# Side-chain swaps in a minibinder for an HTH gntR-type protein

Our target is an HTH gntR-type domain-containing protein.

Target sequence: MNIIISNRSEQPIYEQIESQFRDMILRQQLKPNDPIPSMRALAKDLHVSLITVKKAYENLSRDGLIVTVVGKGSFVASLNQELIKEENQKKIESLLDRACTLALEAGIEKNVLKDLIDLMYEGEPRI

Starting minibinder: SKIEEVAEALKDFYRNHRLTYAFRERIFYELELILEELFGEDVADEIMEEIYDRLDLREEENEFFGENEEDEEELEAKASDLLEDIRRILQ

The predicted pose of the binder on its target:
């Protein structure tokens, strides 16, 4: 469990915490039902306010990635494959919308985008 | 209210200085310690949530700056003065 806060990041602190947990969960470095630190323990470890950690955990919980069980702590949610696919699909759709918008503005045809997608699937997986 | 005065003092400080996210977070951390000392953890948590909502610092439109506008020693002294002013407001 290595959350790293960067003083020079363009992201707010709560986004840095949130994105690192999200990445570990989606890449299955943190597995379903794995414990994660309590909000107070993490705030103490990172020297950040509890409200900032609370914001990050609330966002992760709202997205179905973690759960907090009163009296027992916080855990990676028992995600099924459908929930993981839904979250990733929403992100993919957002990125594709931005890519298609740029392509239309630049006069790049749909078939060029399709060829690019094919090339990306033939390359090494991205992290 | 006292909470409104605290939020306004923080807003004014953030408007008058270009701060990294890390420096803004240190001010929150110190504010949280003051509130816990004065009111205990449960009440401090409630007040922090209200201040946080009033500040609107969770919005994407807050500017990030790679370096603080001022020398860090001078900025820390001014932040200490701010936190002492906040302590007076709350008492």
């Amino acid at each position: 469990m290595n959350i790293i806060i960067s003083n020079r990041s363009e992201q707010p602190i709560y986004e840095q915490i949130e994105s690192q947990f999200r990445d570990m969960i989606l890449r299955q470095q943190l597995k379903p039902n794995d414990p994660i630190p309590s909000m107070r323990a993490l705030a103490k470890d990172l020297h950040v306010s509890l409200i900032t950690v609370k914001k990050a955990y609330e966002n992760l919980s709202r997205d179905g990635l973690i759960v907090t069980v009163v009296g027992k702590g916080s855990f990676v949610a028992s995600l099924n494959q459908e929930l993981i696919k839904e979250e990733n699909q929403k992100k993919i759709e957002s990125l594709l919308d931005r890519a298609c918008t740029l392509a239309l503005e630049a006069g790049i045809e749909k078939n060029v985008l399709k060829d690019l997608i094919d090339l990306m699937y033939e390359g090494e997986p991205r992290i | 209210s006292k909470i409104e005065e605290v939020a306004e003092a923080l807003k004014d400080f953030y408007r008058n200085h270009r701060l990294t996210y890390a420096f803004r977070e240190r001010i929150f951390y110190e504010l949280e310690l003051i509130l816990e000392e004065l009111f205990g953890e449960d009440v401090a948590d409630e007040i922090m949530e209200e201040i946080y909502d009033r500040l609107d610092l969770r919005e994407e439109e807050n500017e990030f700056f790679g370096e603080n506008e001022e020398d860090e020693e001078e900025l820390e002294a001014k932040a200490s003065d701010l936190l002492e002013d906040i302590r007076r407001i709350l008492q």

Every structure and binding outcome here is a prediction, with no experiment behind it.

## 1. E25Q, M48E and E49S

With E25Q, M48E and E49S, the binder's predicted association with the target deteriorates sharply. In the parent sequence, E25 on helix 2 hydrogen-bonds to the target's S49 and T52. On helix 3, binder M48 grazes target I51, while binder E49 forms a salt bridge with target K54. This variant has no trustworthy bound structure, and we cannot separate the three swaps.

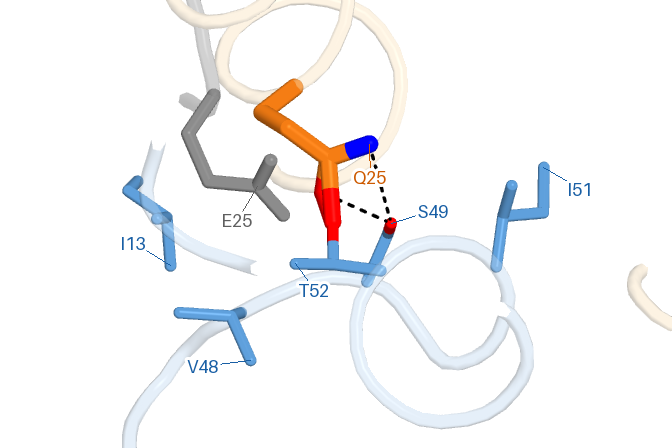
E25Q beside target I13, V48, S49, I51 and T52, with the old side chain gray, the new one orange and target residues blue. The close-ups each come from a single predicted structure, whose polar contacts are dashed; the description keeps to bonds found in a majority of the models.

## 2. F64G

F64G in the binder is expected to leave affinity about intact. This loop phenylalanine rests against the target's S9 and E10, and glycine makes no lasting contact. Apparently the ring contributes little here. We keep the parent sequence.

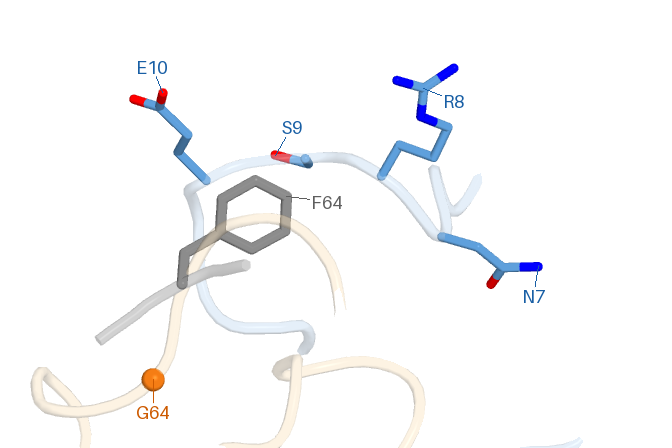
F64G with target N7, R8, S9 and E10.

## 3. E25L, E41S and R58M

Once E25L, E41S and R58M are introduced, the binder is predicted to be much weaker. Leucine cannot supply E25's side-chain hydrogen bonds, and serine lacks the charge that pairs binder E41 with target R40. Methionine does remove the positive charge of binder R58 near target K55, but no reliable complex emerges. Notice that both triple variants take away the acid at position 25, which is suggestive without isolating it.

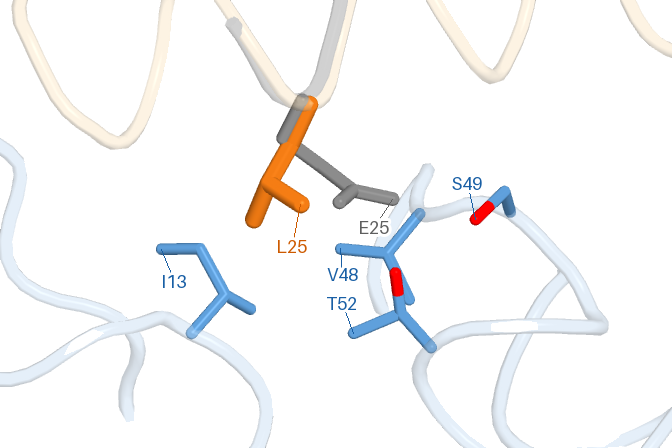
E25L, laid onto the earlier design's pose, with target I13, V48, S49 and T52.

## 4. F64Q

For F64Q, computed binding stays about level with the parent sequence. Like glycine, glutamine gives up the loop's contacts with target S9 and E10. Two quite different replacements now suggest that this patch is dispensable, though neither is adopted.

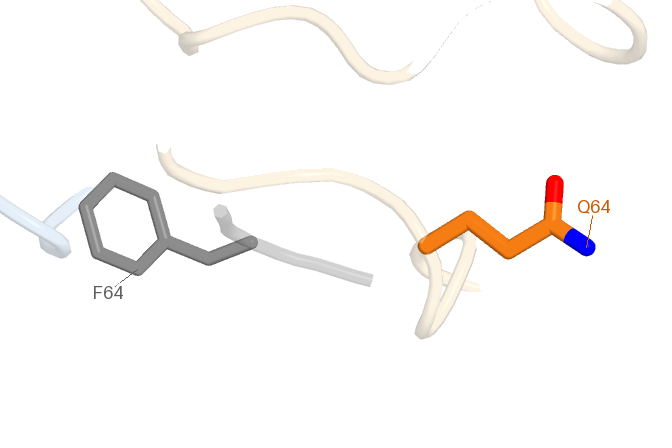
F64Q, with the old binder laid onto the new pose and no target residue near enough to draw.

## 5. Y29R

The Y29R variant is predicted to outperform the parent sequence. On helix 2, tyrosine lies against the target's H47 and V48. Arginine keeps both, reaches target S49 and hydrogen-bonds to the backbone of H47, a natural job for a long, flexible donor. Binder E32 also gains a hydrogen bond to the target's I51 backbone, although binder E41 loses its salt bridge to target R40. The added backbone bonds may explain the gain, and we carry Y29R forward.

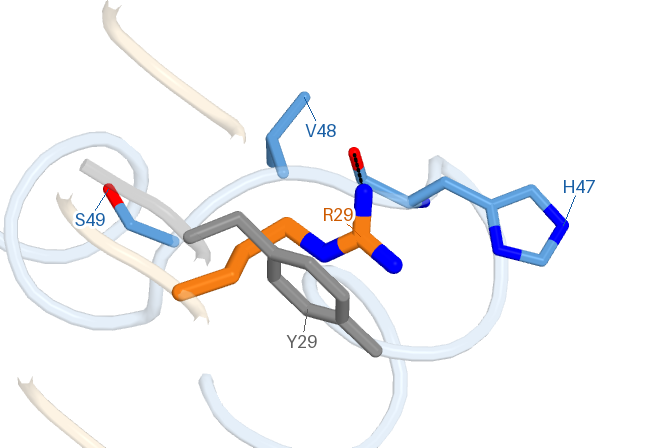
Y29R with target H47, V48 and S49.

## 6. E36Q, E59F and F64T

In silico, affinity declines with E36Q, E59F and F64T. Neutralizing binder E36 removes its salt bridge to target R40, and neither new loop residue holds a contact. Binder R29 also loses its hydrogen bond to the target's H47 backbone. Since position 64 has tolerated change, I suspect these lost polar contacts, but the swaps arrive together.

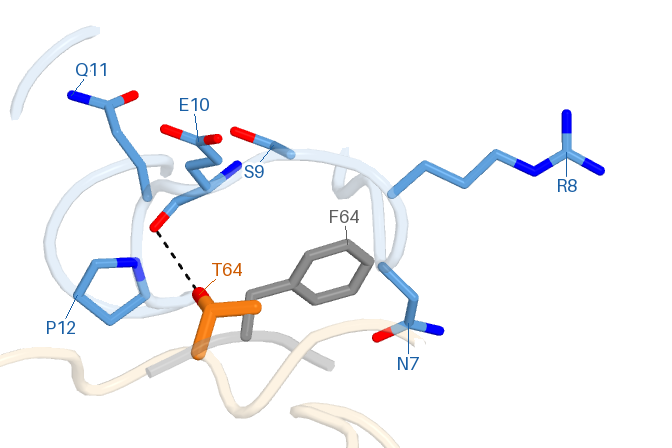
F64T with target N7, R8, S9, E10, Q11 and P12.

## 7. Y52H

With Y52H, the modelled association deteriorates sharply. Yet histidine on the binder's helix 3 still sits against target I51, as tyrosine does. Binder F64 slips away from target S9 and E10, contacts we have already seen to be dispensable. The contacts don't explain a drop this large.

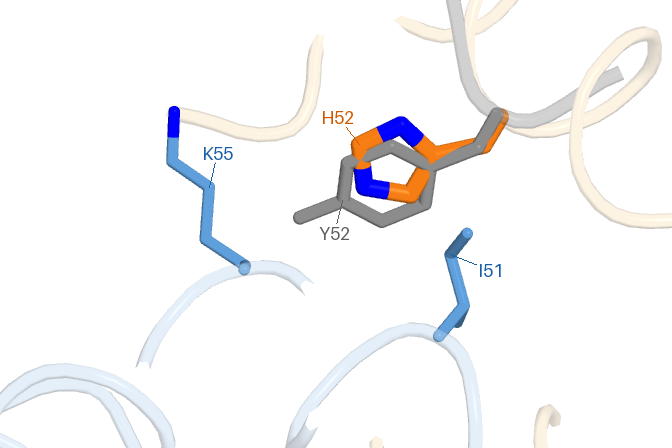
Y52H with target I51 and K55.

## 8. E32Q

E32Q in the binder is expected to lower affinity. From helix 2, glutamate accepts hydrogen bonds from the backbone of target L50 and I51. Glutamine is nearly the same size, yet it loses both and merely brushes target R40 and L50. Those backbone NH groups seem to prefer a charged acceptor.

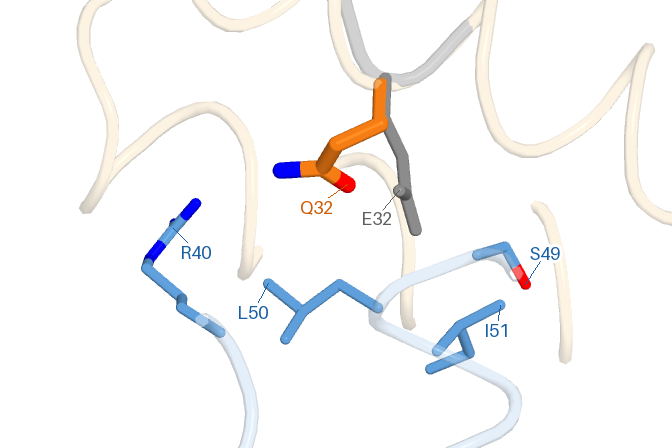
E32Q with target R40, S49, L50 and I51.

## 9. D45T

Once D45T is introduced, the binder is predicted to be weaker. On helix 3, aspartate forms salt bridges with both R40 and K54 of the target. Neutral threonine makes neither, and only skims target R40 and L50. This basic patch appears to need an acid opposite it.

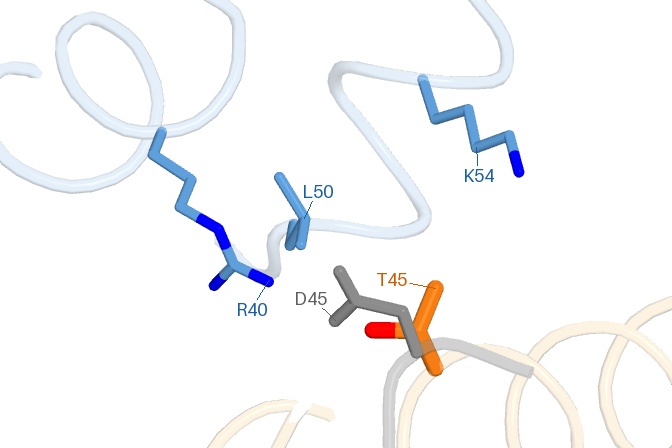
D45T with target R40, L50 and K54.

## 10. G66K

For G66K, computed binding improves on the parent sequence. Neither glycine nor lysine at this loop position stays in touch with the target. Elsewhere, binder E49 settles against target K54, but the contacts offer no clear cause. G66K joins Y29R in the parent sequence.

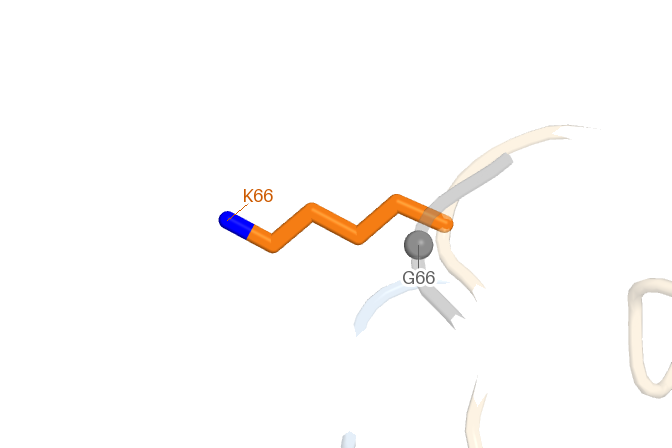
G66K, with no target residue near enough to draw.

## 11. M48A

The M48A variant is predicted to underperform the parent sequence. Binder M48 now lies against target I51, and alanine hardly reaches it, so a nonpolar contact is probably being missed. Other contacts shift too: binder R29 loses its packing against target H47 and approaches the like-charged target R40.

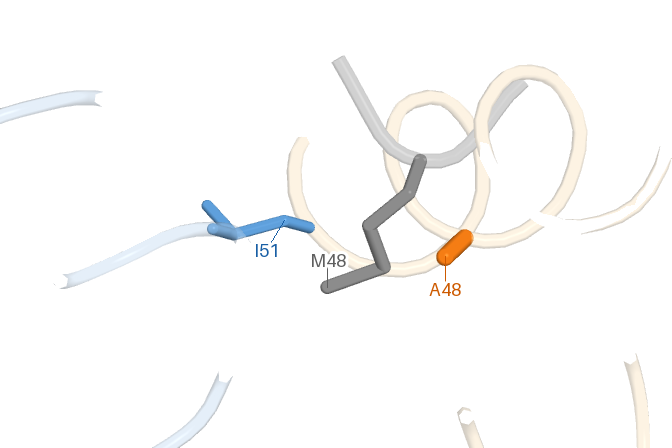
M48A with target I51.

## 12. E25D, Y52H and N62D

In silico, affinity improves with E25D, Y52H and N62D. The shorter acid at binder position 25 keeps the hydrogen bonds to target S49 and T52, and nestles against target I13, V48 and S49. Binder H52 stays against target I51, while the swap at loop position 62 gives up a faint contact with target P12.

Remember that Y52H alone brings a large predicted loss, so its effect seems to depend on the surrounding sequence. No single swap can claim this gain, and all three go forward.

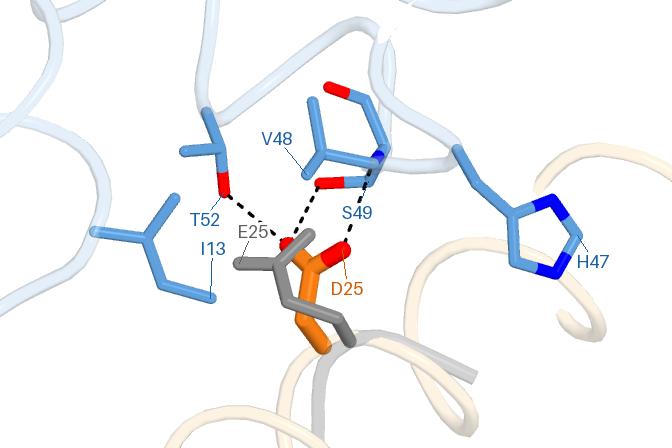
E25D with target I13, H47, V48, S49 and T52.

## 13. R29Y, E32P and L57A

With R29Y, E32P and L57A, predicted association falls steeply, leaving no dependable bound structure. We remove the arginine that bonds to target H47 and the acid that bonds to the target's L50 and I51 backbone. Proline may also distort helix 2. Binder L57, in a loop, has no regular contact to lose, so the helix swaps are the likelier causes.

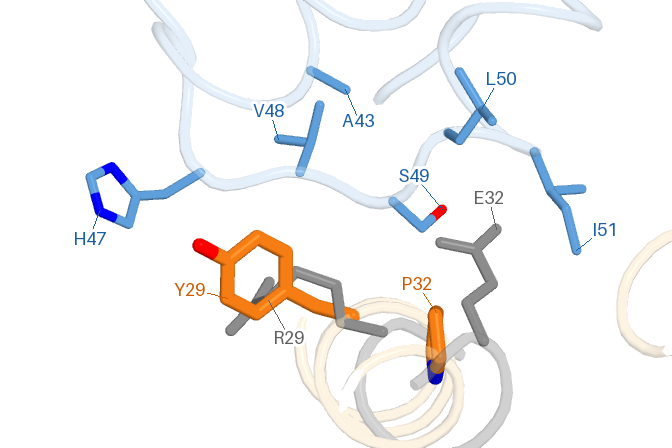
R29Y and E32P with target A43, H47, V48, S49, L50 and I51.

## 14. R29D, E36Y and F64V

R29D, E36Y and F64V together are expected to lower affinity greatly. Aspartate cannot donate arginine's hydrogen bond to the target's H47 backbone, and tyrosine cannot replace the salt bridge to target R40. Valine shrinks the loop side chain facing target R8, S9 and E10. The binder's placement is too uncertain to tell us more.

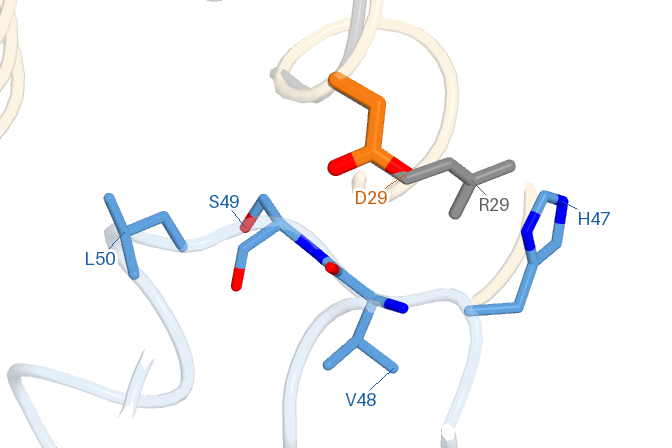
R29D, laid onto the earlier design's pose, with target H47, V48, S49 and L50.

## 15. Y21I, D25N and E59D

Once Y21I, D25N and E59D are introduced, the binder is predicted to be far weaker, with no convincing docked arrangement. Isoleucine replaces the ring lying along target Q11, P12 and I13, while binder position 59, near target E15, stays acidic. Asparagine removes the charge at position 25. Every variant lacking that acid fares badly, though always alongside other swaps.

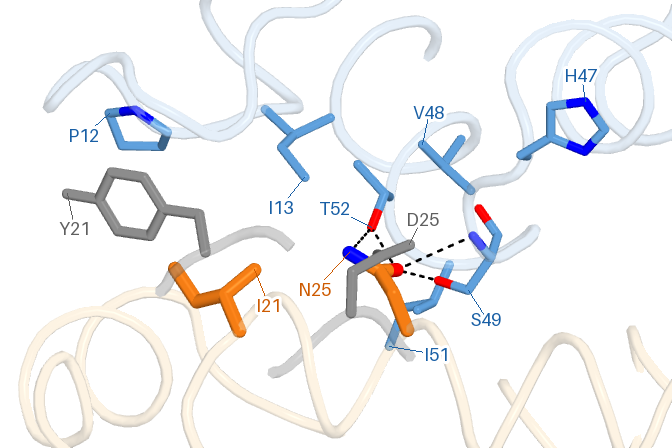
D25N and Y21I with target P12, I13, H47, V48, S49, I51 and T52.

## 16. Y14F

For Y14F, computed binding is essentially unchanged. This binder residue on helix 1 makes no persistent target contact, with or without its hydroxyl. Binder E41 regains a salt bridge to target R40, to no evident benefit, and the parent sequence stands.

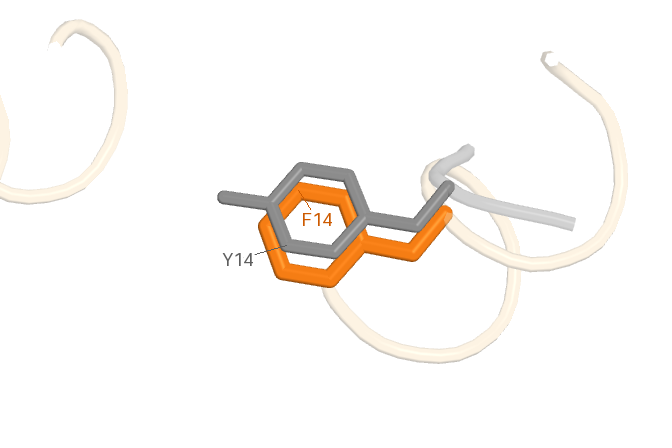
Y14F, with no target residue near enough to draw.

## What the predictions favor

The best design comes from variant 12 and carries E25D, Y29R, Y52H, N62D and G66K. Its interface is confidently modelled, and it is predicted to bind far better than the start.

Final sequence: SKIEEVAEALKDFYRNHRLTYAFRDRIFRELELILEELFGEDVADEIMEEIHDRLDLREEEDEFFKENEEDEEELEAKASDLLEDIRRILQ

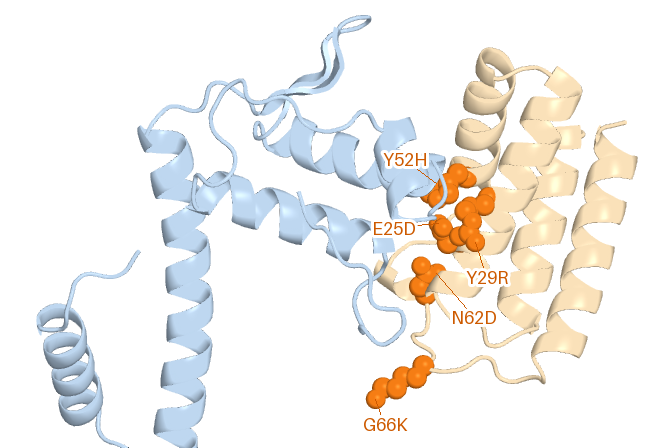
The final complex, with the target pale blue, the binder pale orange and side chains that differ from the start as orange spheres.

So what does this target want? On the binder's helix 2, the predictions favor acids at 25 and 32, accepting hydrogen bonds from target S49, T52 and the L50 and I51 backbone, with arginine at 29 reaching target H47. They favor aspartate at binder position 45 for target R40 and K54, and a long nonpolar side chain at 48 against target I51. Binder Y21 and E36 look worth keeping, though neither is tested alone, while loop position 64 seems tolerant.

The predictions argue against neutralizing those acids, even to similar-sized amides, against trimming binder M48, and probably against proline in helix 2. Histidine at binder position 52 calls for caution, since it is favored only in combination with other swaps.